Reading an antibody interface on a heavy-metal-associated domain

The target was a heavy-metal-associated domain-containing protein from Chitinophagaceae, possibly just one domain of it. The site covered the face of a helix, the glycine-rich loop leading into it, and the end of a second helix with its following loop.

Target: MKQYTFIINGMGGDHCVNVIKTILSKQQGVTIHEVEQGKATISIDESLNSNENVIAAIEKMGYKVVR

Starting antibody Fv: VH: QVQLPESGPRLVKPSETLSLTCSVSGEVSISDIAGWTWIRQHPGKGLEWIGNILRSGSTYYSPSLKTRLTISIDTSKNQFYLRLNSATAADTAVYYCARDPDYDGSPNPLYFSMAVWGQGTTVTVSS VL: DIVMTQSPLSLPVTPGEPASISCRSSQSFDDGDEVIILDWYLQKPGQSPQLLIYLLSFRDSGVPDRFSGSGSGTYFTLKISRVEAEDVGVYYCMQLRDGIITFGQGTKVEIK

Backbone model:
């Protein structure tokens, strides 16, 4: 498990926070530690998923992960 | 709370353009909200989605209305607009504007919930 | 286009009893890793619609916990654990996919 903190542009408030939580909850091998406006902290089991796959899932929904 | 009064002519002649304005009032700037929505409700019927406009200017239109439909924003007036060309009696309805609850810098979210609705305005298309 | 079909279209209820409304989509949303964007709205008599449930199961601010949403695939439900008189009105499901929004036809809930 490797921990990541994503800075995410496009999150407005509680509805966006719940969209991000929903996206992350669908990702295999992802444990959510915290999601708040503009930021998500997760751990990824890298045998099951990758940070690039998780970023792609977030960006597919119109958000932007700061690199 | 933000209010979304709809305004425009209540009677429209067939073949003319149906034009409505949604005024964004209160503390919210139209540029702070990711997306804006028009919905209508025919007499005695359910809700019908008309279209969305995002802060970026990108539009998504109901396929059944797309060829007649224009939705636009004027950020300086804090308003957004509906134009529906070639009106017919089938366009008689209550028209609502609505918005997403969330705002920030995203230009193109693929998510909309209509958390805030205007009071609705009745438009009749008749000779 | 995705068609959303609600059942029942009319639902007479007795206060204090549970109620359930279903919404069925013409296409499956059950991809495993895609977010399902499905909302429920209530239009009380003489009022504009109001958001109740978003993203299948999240209650909007101020919505009582007697309302719950669930579903997967093509079949989605809104449940009211104990109907109150204030719950009368027309309930709509709504989906968003590929920028296109579709409402169900509505379910009228009324006191019998």
């Amino acid at each position: 498990m490797k921990q990541y903190t994503f800075i995410i542009n496009g999150m407005g408030g509680d509805h966006c926070v719940n969209v991000i939580k929903t996206i992350l909850s669908k990702q295999q091998g992802v444990t959510i530690h915290e999601v708040e406006q503009g930021k998500a902290t997760i751990s990824i089991d890298e045998s099951l998923n990758s940070n690039e796959n998780v970023i792609a899932a977030i960006e597919k929904m119109g958000y932007k992960v700061v690199r | 709370q933000v209010q979304l009064p709809e305004s425009g002519p209540r009677l429209v002649k067939p073949s003319e353009t149906l034009s409505l304005t949604c005024s964004v009032s209160g503390e919210v700037s139209i540029s702070d909200i990711a997306g804006w929505t028009w919905i209508r409700q025919h007499p005695g019927k359910g809700l019908e989605w008309i279209g969305n406009i995002l802060r970026s200017g990108s539009t998504y239109y109901s396929p059944s209305l797309k060829t007649r439909l224009t939705i636009s924003i004027d950020t300086s007036k804090n308003q957004f607009y509906l134009r529906l060309n070639s009106a017919t009696a089938a366009d008689t309805a209550v028209y609502y504007c609505a918005r997403d609850p969330d705002y920030d810098g995203s230009p193109n979210p693929l998510y909309f919930s209509m958390a805030v609705w205007g009071q609705g305005t009745t438009v009749t298309v008749s000779s | 286009d995705i068609v959303m079909t609600q059942s029942p279209l009319s639902l007479p209820v007795t206060p204090g009893e549970p109620a359930s409304i279903s919404c069925r989509s013409s296409q499956s949303f059950d991809d495993g890793d895609e977010v399902i964007i499905l909302d429920w709205y209530l239009q009380k008599p003489g009022q504009s619609p109001q958001l109740l449930i978003y993203l299948l199961s999240f209650r909007d601010s101020g919505v009582p916990d007697r309302f719950s949403g669930s579903g997967s695939g093509t079949y989605f439900t809104l449940k009211i654990s104990r109907v109150e008189a204030e719950d009368v009105g027309v309930y709509y499901c709504m989906q968003l996919r590929d920028g296109i929004i579709t409402f169900g036809q509505g379910t009228k809930v009324e006191i019998k």

Structures and binding outcomes here all came from computation, not experiment. HC and LC mark the antibody's heavy and light chains, numbered sequentially along each; residues without either label are the target's.

At the start, HC CDR3 lay across Gly10 to Cys16, Val19, Met61 and Gly62. LC Tyr54, Leu55, Phe58 and Asp60 covered His15, Asn18 and Val19, while LC Val35 met Thr22 and Ile23, and LC Glu34 formed a salt bridge with Lys60. Each variant was compared with the parent sequence, meaning the best design up to then.

LC G32V with LC L55I likely made the binder neither tighter nor looser. In CDR2, LC Ile55 covered Asn18 and Val19 just as its isomer leucine had. In CDR1, LC position 32 only traded a glancing contact with Lys26 for one with Lys60. The parent sequence stayed.

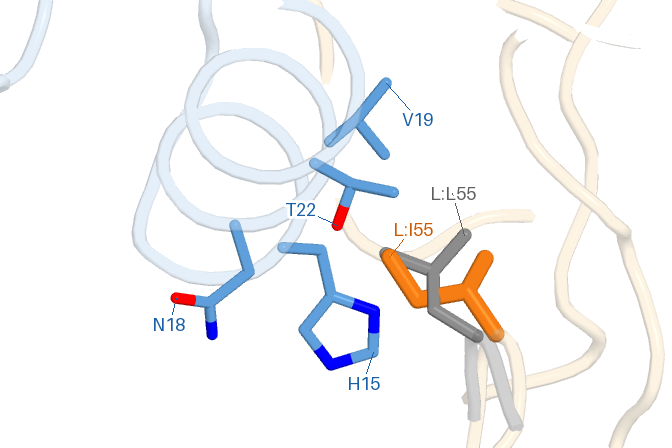
LC L55I beside His15, Asn18, Val19 and Thr22, with the old side chain gray, the new one orange and target residues blue. In every panel, a dashed line is a polar contact in that particular model; the description keeps to bonds found in a majority of the models.

Scoring HC D102T with LC F58S suggested poorer binding, and both were dropped. HC Asp102 had nestled against Gly12, Gly13, His15 and Cys16, hydrogen bonding to the Cys16 backbone. A carboxylate suits the start of a helix, where backbone NH groups lack partners, and threonine kept only the Gly12 contact. LC Ser58 also just grazed Asn18, where the phenyl ring had rested.

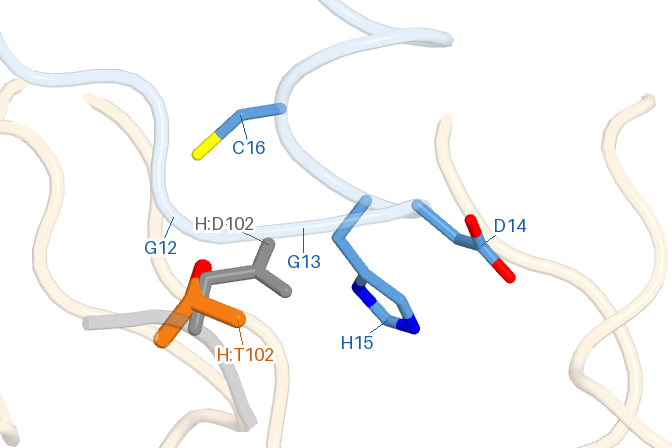
HC D102T with target residues Gly12 to Cys16.

Following HC D102Y and HC Y103Q, the complex showed about the same predicted binding, so the parent sequence stood. HC Tyr102 kept only Gly12 and lost the backbone hydrogen bond, while HC Gln103 was as peripheral as the tyrosine before it. The contacts did not explain why that loss was tolerated.

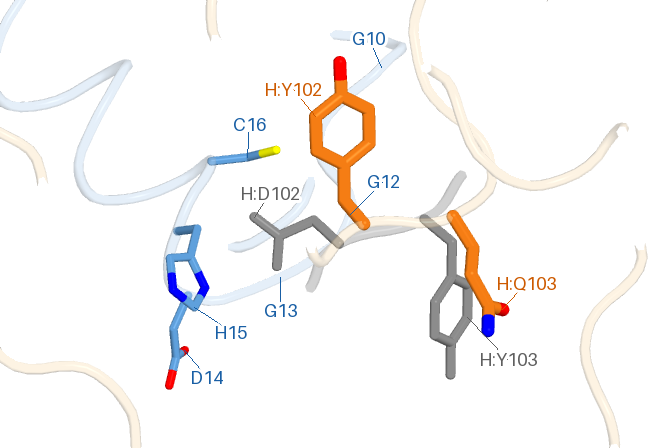
HC D102Y and Y103Q near Gly10 and Gly12 to Cys16.

Binding-wise, the HC S113A plus LC D33N variant was predicted to be improved. HC Ser113 had made no lasting contact, but alanine settled against His15, plausibly because a methyl group suits the ring better than a hydroxyl does. LC Asn33 shed a charge and still only brushed Lys26. Their shares could not be separated, and both entered the parent sequence.

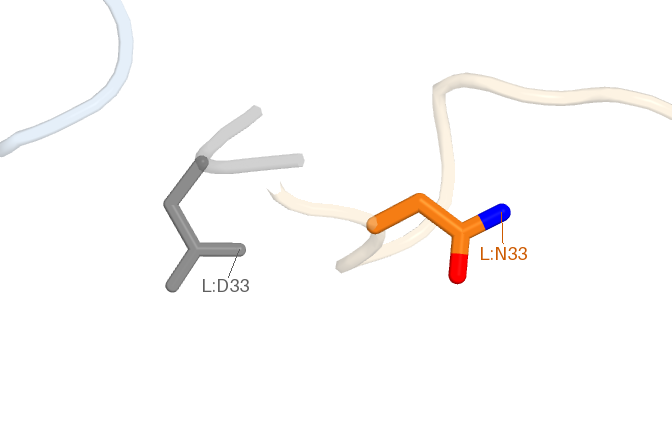
LC D33N, with the old binder laid onto the new pose and no target residue near enough to draw.

HC S106P with LC G32P likely made a tighter binder, and both were kept. HC Ser106 had by then only skimmed Gly10 and Gly62, whereas proline sat against both and Tyr63. Glycines leave backbone exposed for a compact ring to lie on, and proline may also have stiffened each CDR. LC Pro32 itself just reached Lys26, but LC Glu34 gained a backbone hydrogen bond to that lysine. HC Asp102 regained its hold on Cys16, while LC Leu55 left Asn18.

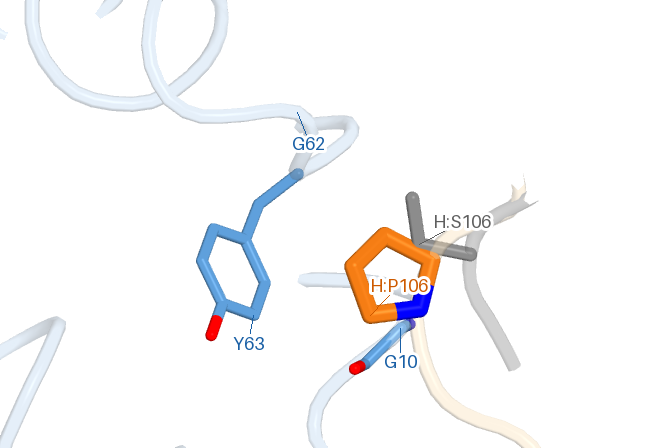
HC S106P with Gly10, Gly62 and Tyr63.

Scoring HC Y103D with LC F58Y suggested unchanged binding, and neither was adopted. LC Tyr58 preserved the aromatic ring against Asn18, and HC Asp103 gave up only a faint touch on Gly12. HC Asp102 exchanged a hydrogen bond to His15 for one to the Gly13 backbone, perhaps an even trade.

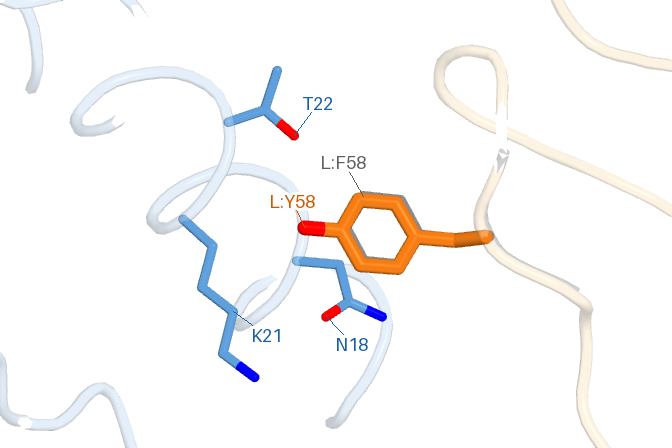
LC F58Y near Asn18, Lys21 and Thr22.

Following HC P106S and LC D98E, modelled binding was severely impaired, and the pair was discarded. Back as serine, HC position 106 lost Gly62 and Tyr63 and merely grazed Asn9 and Gly10, while HC Asp102 came off Cys16. LC position 98, in CDR3, had no steady contact either way, making the lost proline the likelier cause.

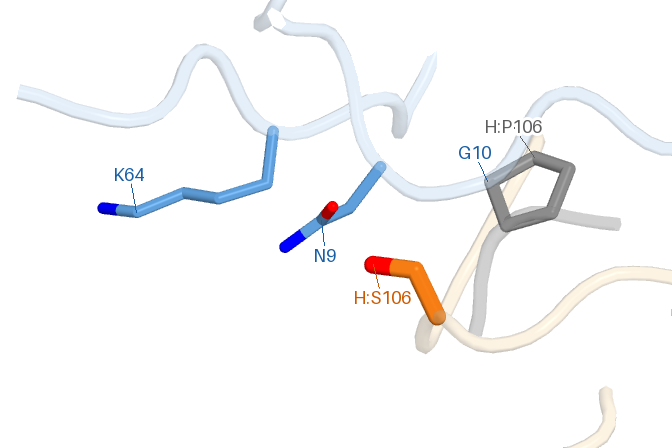
HC P106S near Asn9, Gly10 and Lys64, with the old binder laid onto the new pose.

For predicted binding, the HC P101A plus LC D60G variant was impaired and went no further. Both swaps stripped something from His15: alanine scarcely reached the ring that HC Pro101 had leaned on, and glycine removed the hydrogen bond from LC Asp60. HC Asp102 lost its bond to His15 too.

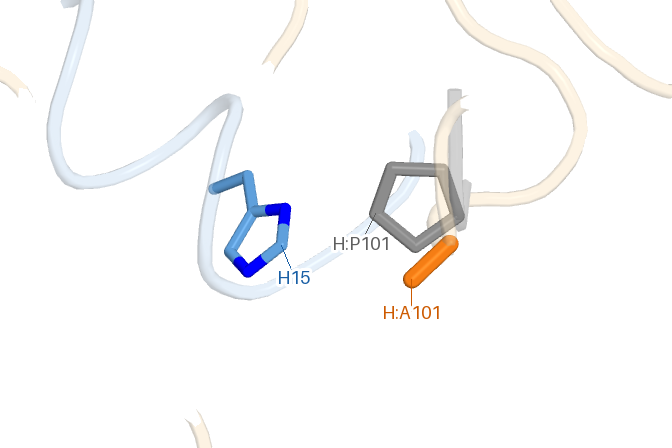
HC P101A beside His15.

HC G105N with HC P106Q likely made a looser binder, so the parent sequence remained. HC Asn105 added a hydrogen bond to the Gly10 backbone, where glycine had made little contact. HC Gln106 kept Gly62 and Tyr63 but lost Gly10, and HC Asp102 again let go of Cys16. The swaps may have disturbed the loop's shape more than the new bond could repay.

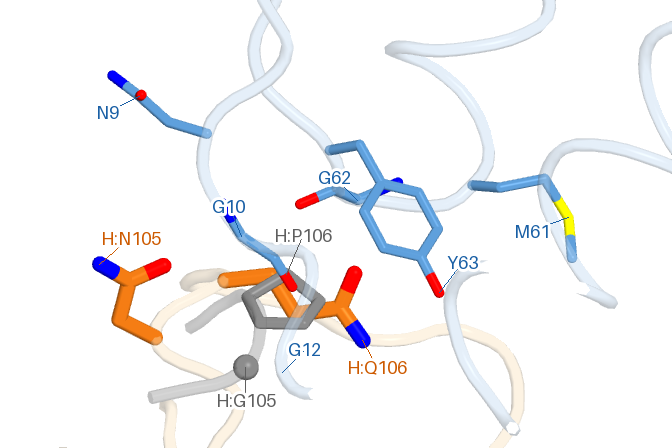
HC G105N and P106Q among Asn9, Gly10, Gly12, Met61, Gly62 and Tyr63.

Scoring HC Y111W with LC F58E suggested much poorer binding, and neither was retained. HC Tyr111 had covered hydrophobic Val19, but the larger tryptophan found no steady contact. HC Pro106 also left Gly10 and Gly62, and HC Asp102 stopped resting on Cys16, as though the loop had been displaced. LC Glu58 still met Asn18, with a charge in place of a ring.

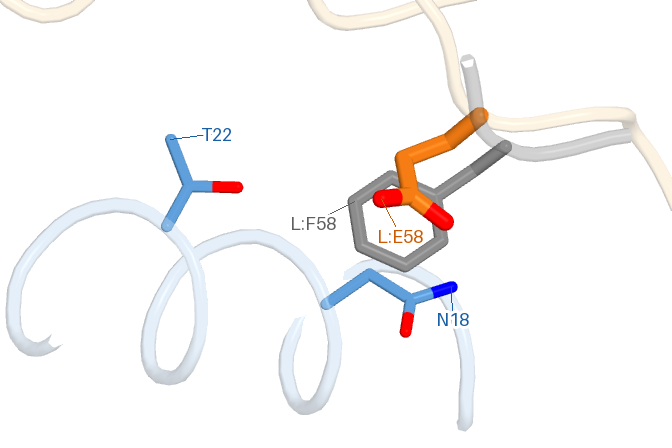
LC F58E with Asn18 and Thr22.

Following HC D102N and LC F58R, the complex showed greatly impaired binding in the model, and both were rejected. HC Asn102 stayed against Gly12, Gly13 and Cys16, but the neutral amide lost the carboxylate's hydrogen bonds to His15 and the Cys16 backbone. LC Arg58 kept Asn18, reached Lys21 and hydrogen bonded to Thr22, though it brought positive charge next to a lysine.

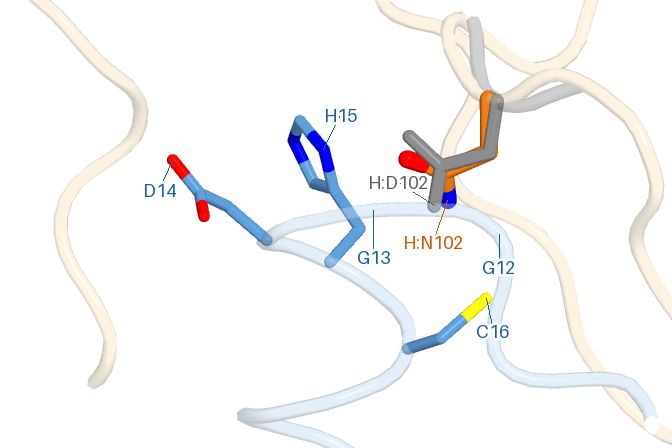
HC D102N with Gly12 to Cys16.

The LC F58D variant was predicted to have impaired binding and was set aside. Aspartate still touched Asn18, while LC Glu34 lost its backbone bond to Lys26. As a lone swap, this showed that LC position 58 mattered in its own right, probably because a small charged group replaced a broad, flat surface poorly.

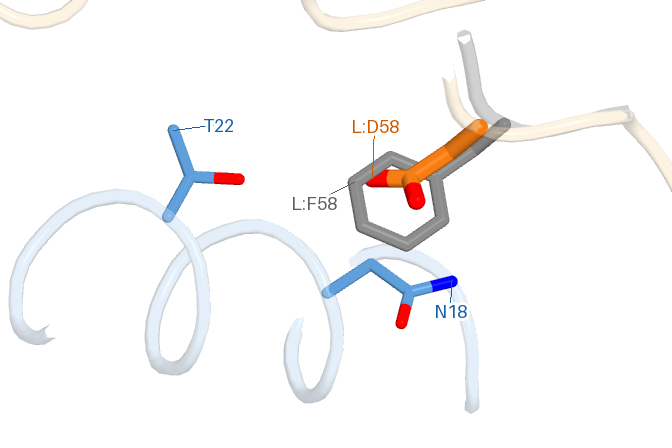
LC F58D with Asn18 and Thr22.

LC G99D likely made the binder tighter, and it joined the parent sequence. Neither glycine nor aspartate at this CDR3 position made steady contact with the target, so direct contacts offered no explanation. An effect on loop shape or overall charge was possible.

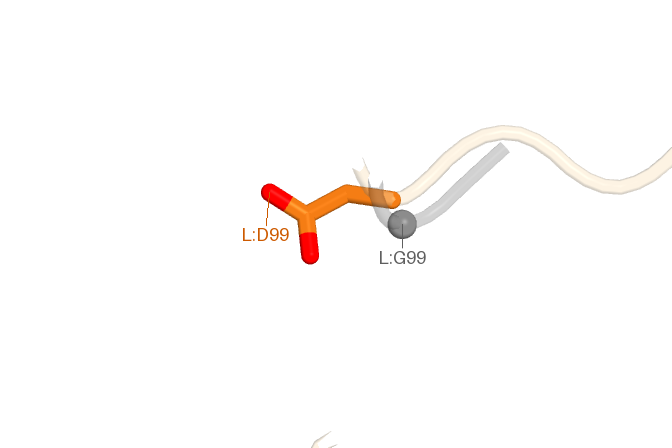
LC G99D, with no target residue close enough to be drawn.

Scoring HC G105T with HC P106L suggested far poorer binding, so neither was carried on. HC Thr105 only brushed Gly10, and HC Leu106 touched the same residues as proline. Elsewhere the loop gained contacts, including a backbone hydrogen bond from HC Tyr103 to Gly12. However, HC Leu110 lost its backbone bond to Met61, HC Tyr111 left Val19 and HC Asp102 left Gly12. Loop geometry seemed to matter beyond simply filling the proline's space.

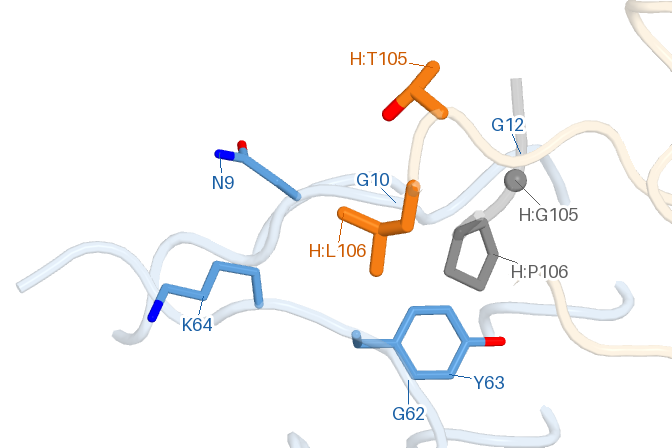
HC G105T and P106L among Asn9, Gly10, Gly12, Gly62, Tyr63 and Lys64.

Following HC D104K and LC N33Y, computed binding was essentially unchanged, and the parent sequence was kept. HC position 104 skimmed Gly10 and Gly12 with either charge. LC Tyr33 reached past the old light contact with Lys26 to lie against Gln28 and hydrogen bond to it, which may have been worth little at the exposed rim.

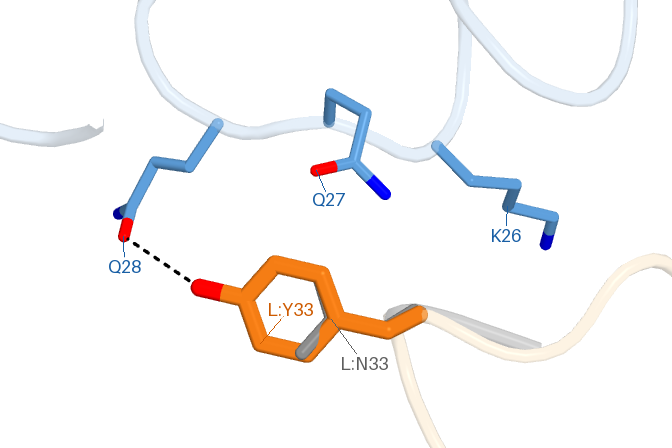
LC N33Y near Lys26, Gln27 and Gln28.

In binding terms, the HC D102N plus LC F58N variant was predicted to be impaired, and it was dropped. In the current parent sequence, HC Asp102 hydrogen bonded to His15 and to the backbones of His15 and Cys16; asparagine again made none of those bonds. LC Asn58 stayed on Asn18 but lacked the ring. Either loss could have contributed.

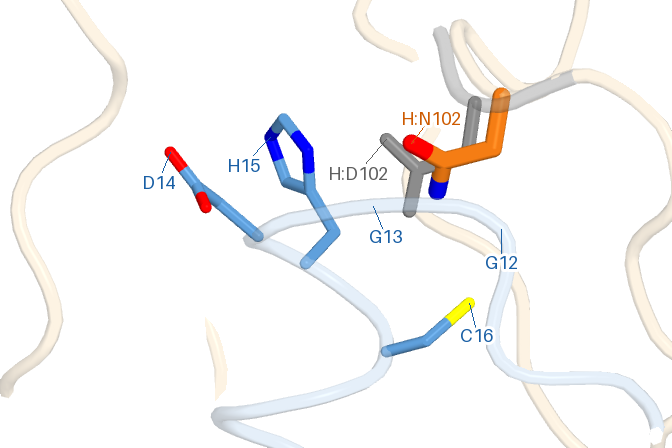
HC D102N beside the Gly12 to Cys16 stretch.

HC P101L with LC F58M likely made a much looser binder, and both were left behind. The new hydrophobic side chains kept their partners, His15 and Asn18 respectively. Yet HC Asp102 lost Gly12, Gly13 and its bond to the His15 backbone, suggesting that HC Pro101 had helped to position its neighbor.

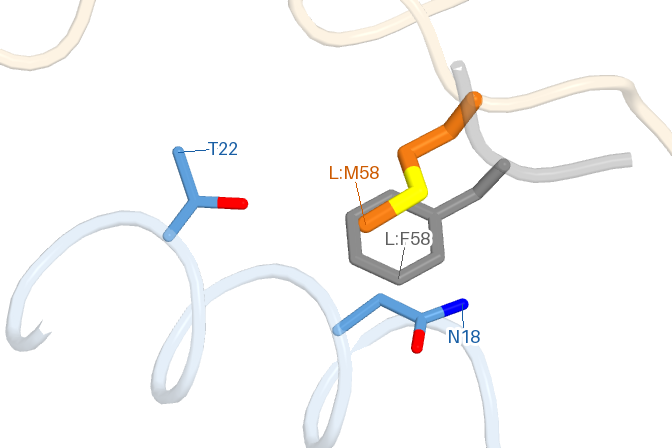
LC F58M with Asn18 and Thr22.

Scoring HC D102S with LC V35L suggested far poorer binding, and the parent sequence held. LC Leu35 covered Thr22, Ile23 and Met61 as valine had. The short HC Ser102 lost all steady contact with the start of the helix, making it the more probable culprit.

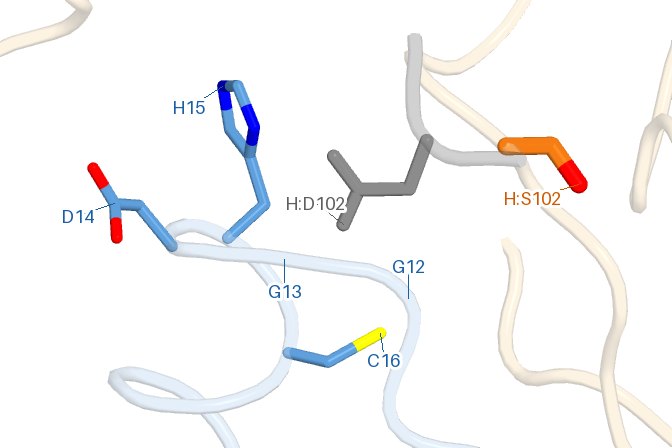
HC D102S with Gly12 to Cys16.

The best design overall carried HC S106P and S113A with LC G32P, D33N and G99D. It was predicted to bind far better than the starting antibody, with a confidently modelled interface.

Final design: VH: QVQLPESGPRLVKPSETLSLTCSVSGEVSISDIAGWTWIRQHPGKGLEWIGNILRSGSTYYSPSLKTRLTISIDTSKNQFYLRLNSATAADTAVYYCARDPDYDGPPNPLYFAMAVWGQGTTVTVSS VL: DIVMTQSPLSLPVTPGEPASISCRSSQSFDDPNEVIILDWYLQKPGQSPQLLIYLLSFRDSGVPDRFSGSGSGTYFTLKISRVEAEDVGVYYCMQLRDDIITFGQGTKVEIK

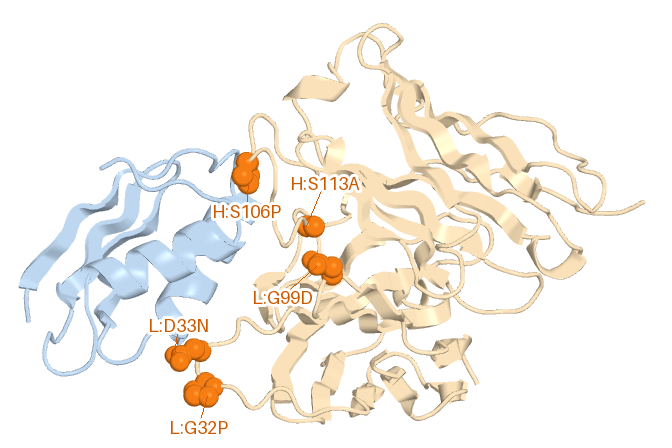
The final complex, with the target pale blue, the binder pale orange and side chains that differ from the start as orange spheres.

The predictions favored a carboxylate at the start of the target helix, supplied by HC Asp102. Variants with threonine, serine or asparagine there fared worse, although each carried a second swap, and tyrosine alongside HC Y103Q was an unexplained neutral exception. They also favored surrounding His15 with compact nonpolar side chains, HC Pro101 and Ala113, and a hydrogen bond partner, LC Asp60.

Along the helix, the preferred designs set aromatic rings against Asn18, using LC Tyr54 and phenylalanine or tyrosine at LC position 58. HC Tyr111 and LC Leu55 covered Val19, and LC Val35 covered Thr22, Ile23 and Met61. Beside the helix, the models favored proline at HC position 106 against Gly10, Gly62 and Tyr63, with HC Leu110 bonded backbone to backbone with Met61. Aspartate at LC position 99 helped for reasons unknown.

The things to avoid, by these predictions, were replacing either of those HC prolines, enlarging HC Tyr111 to tryptophan, and removing the ring at LC position 58. New hydrogen bonds at the edges brought no net predicted gain in the variants that made them.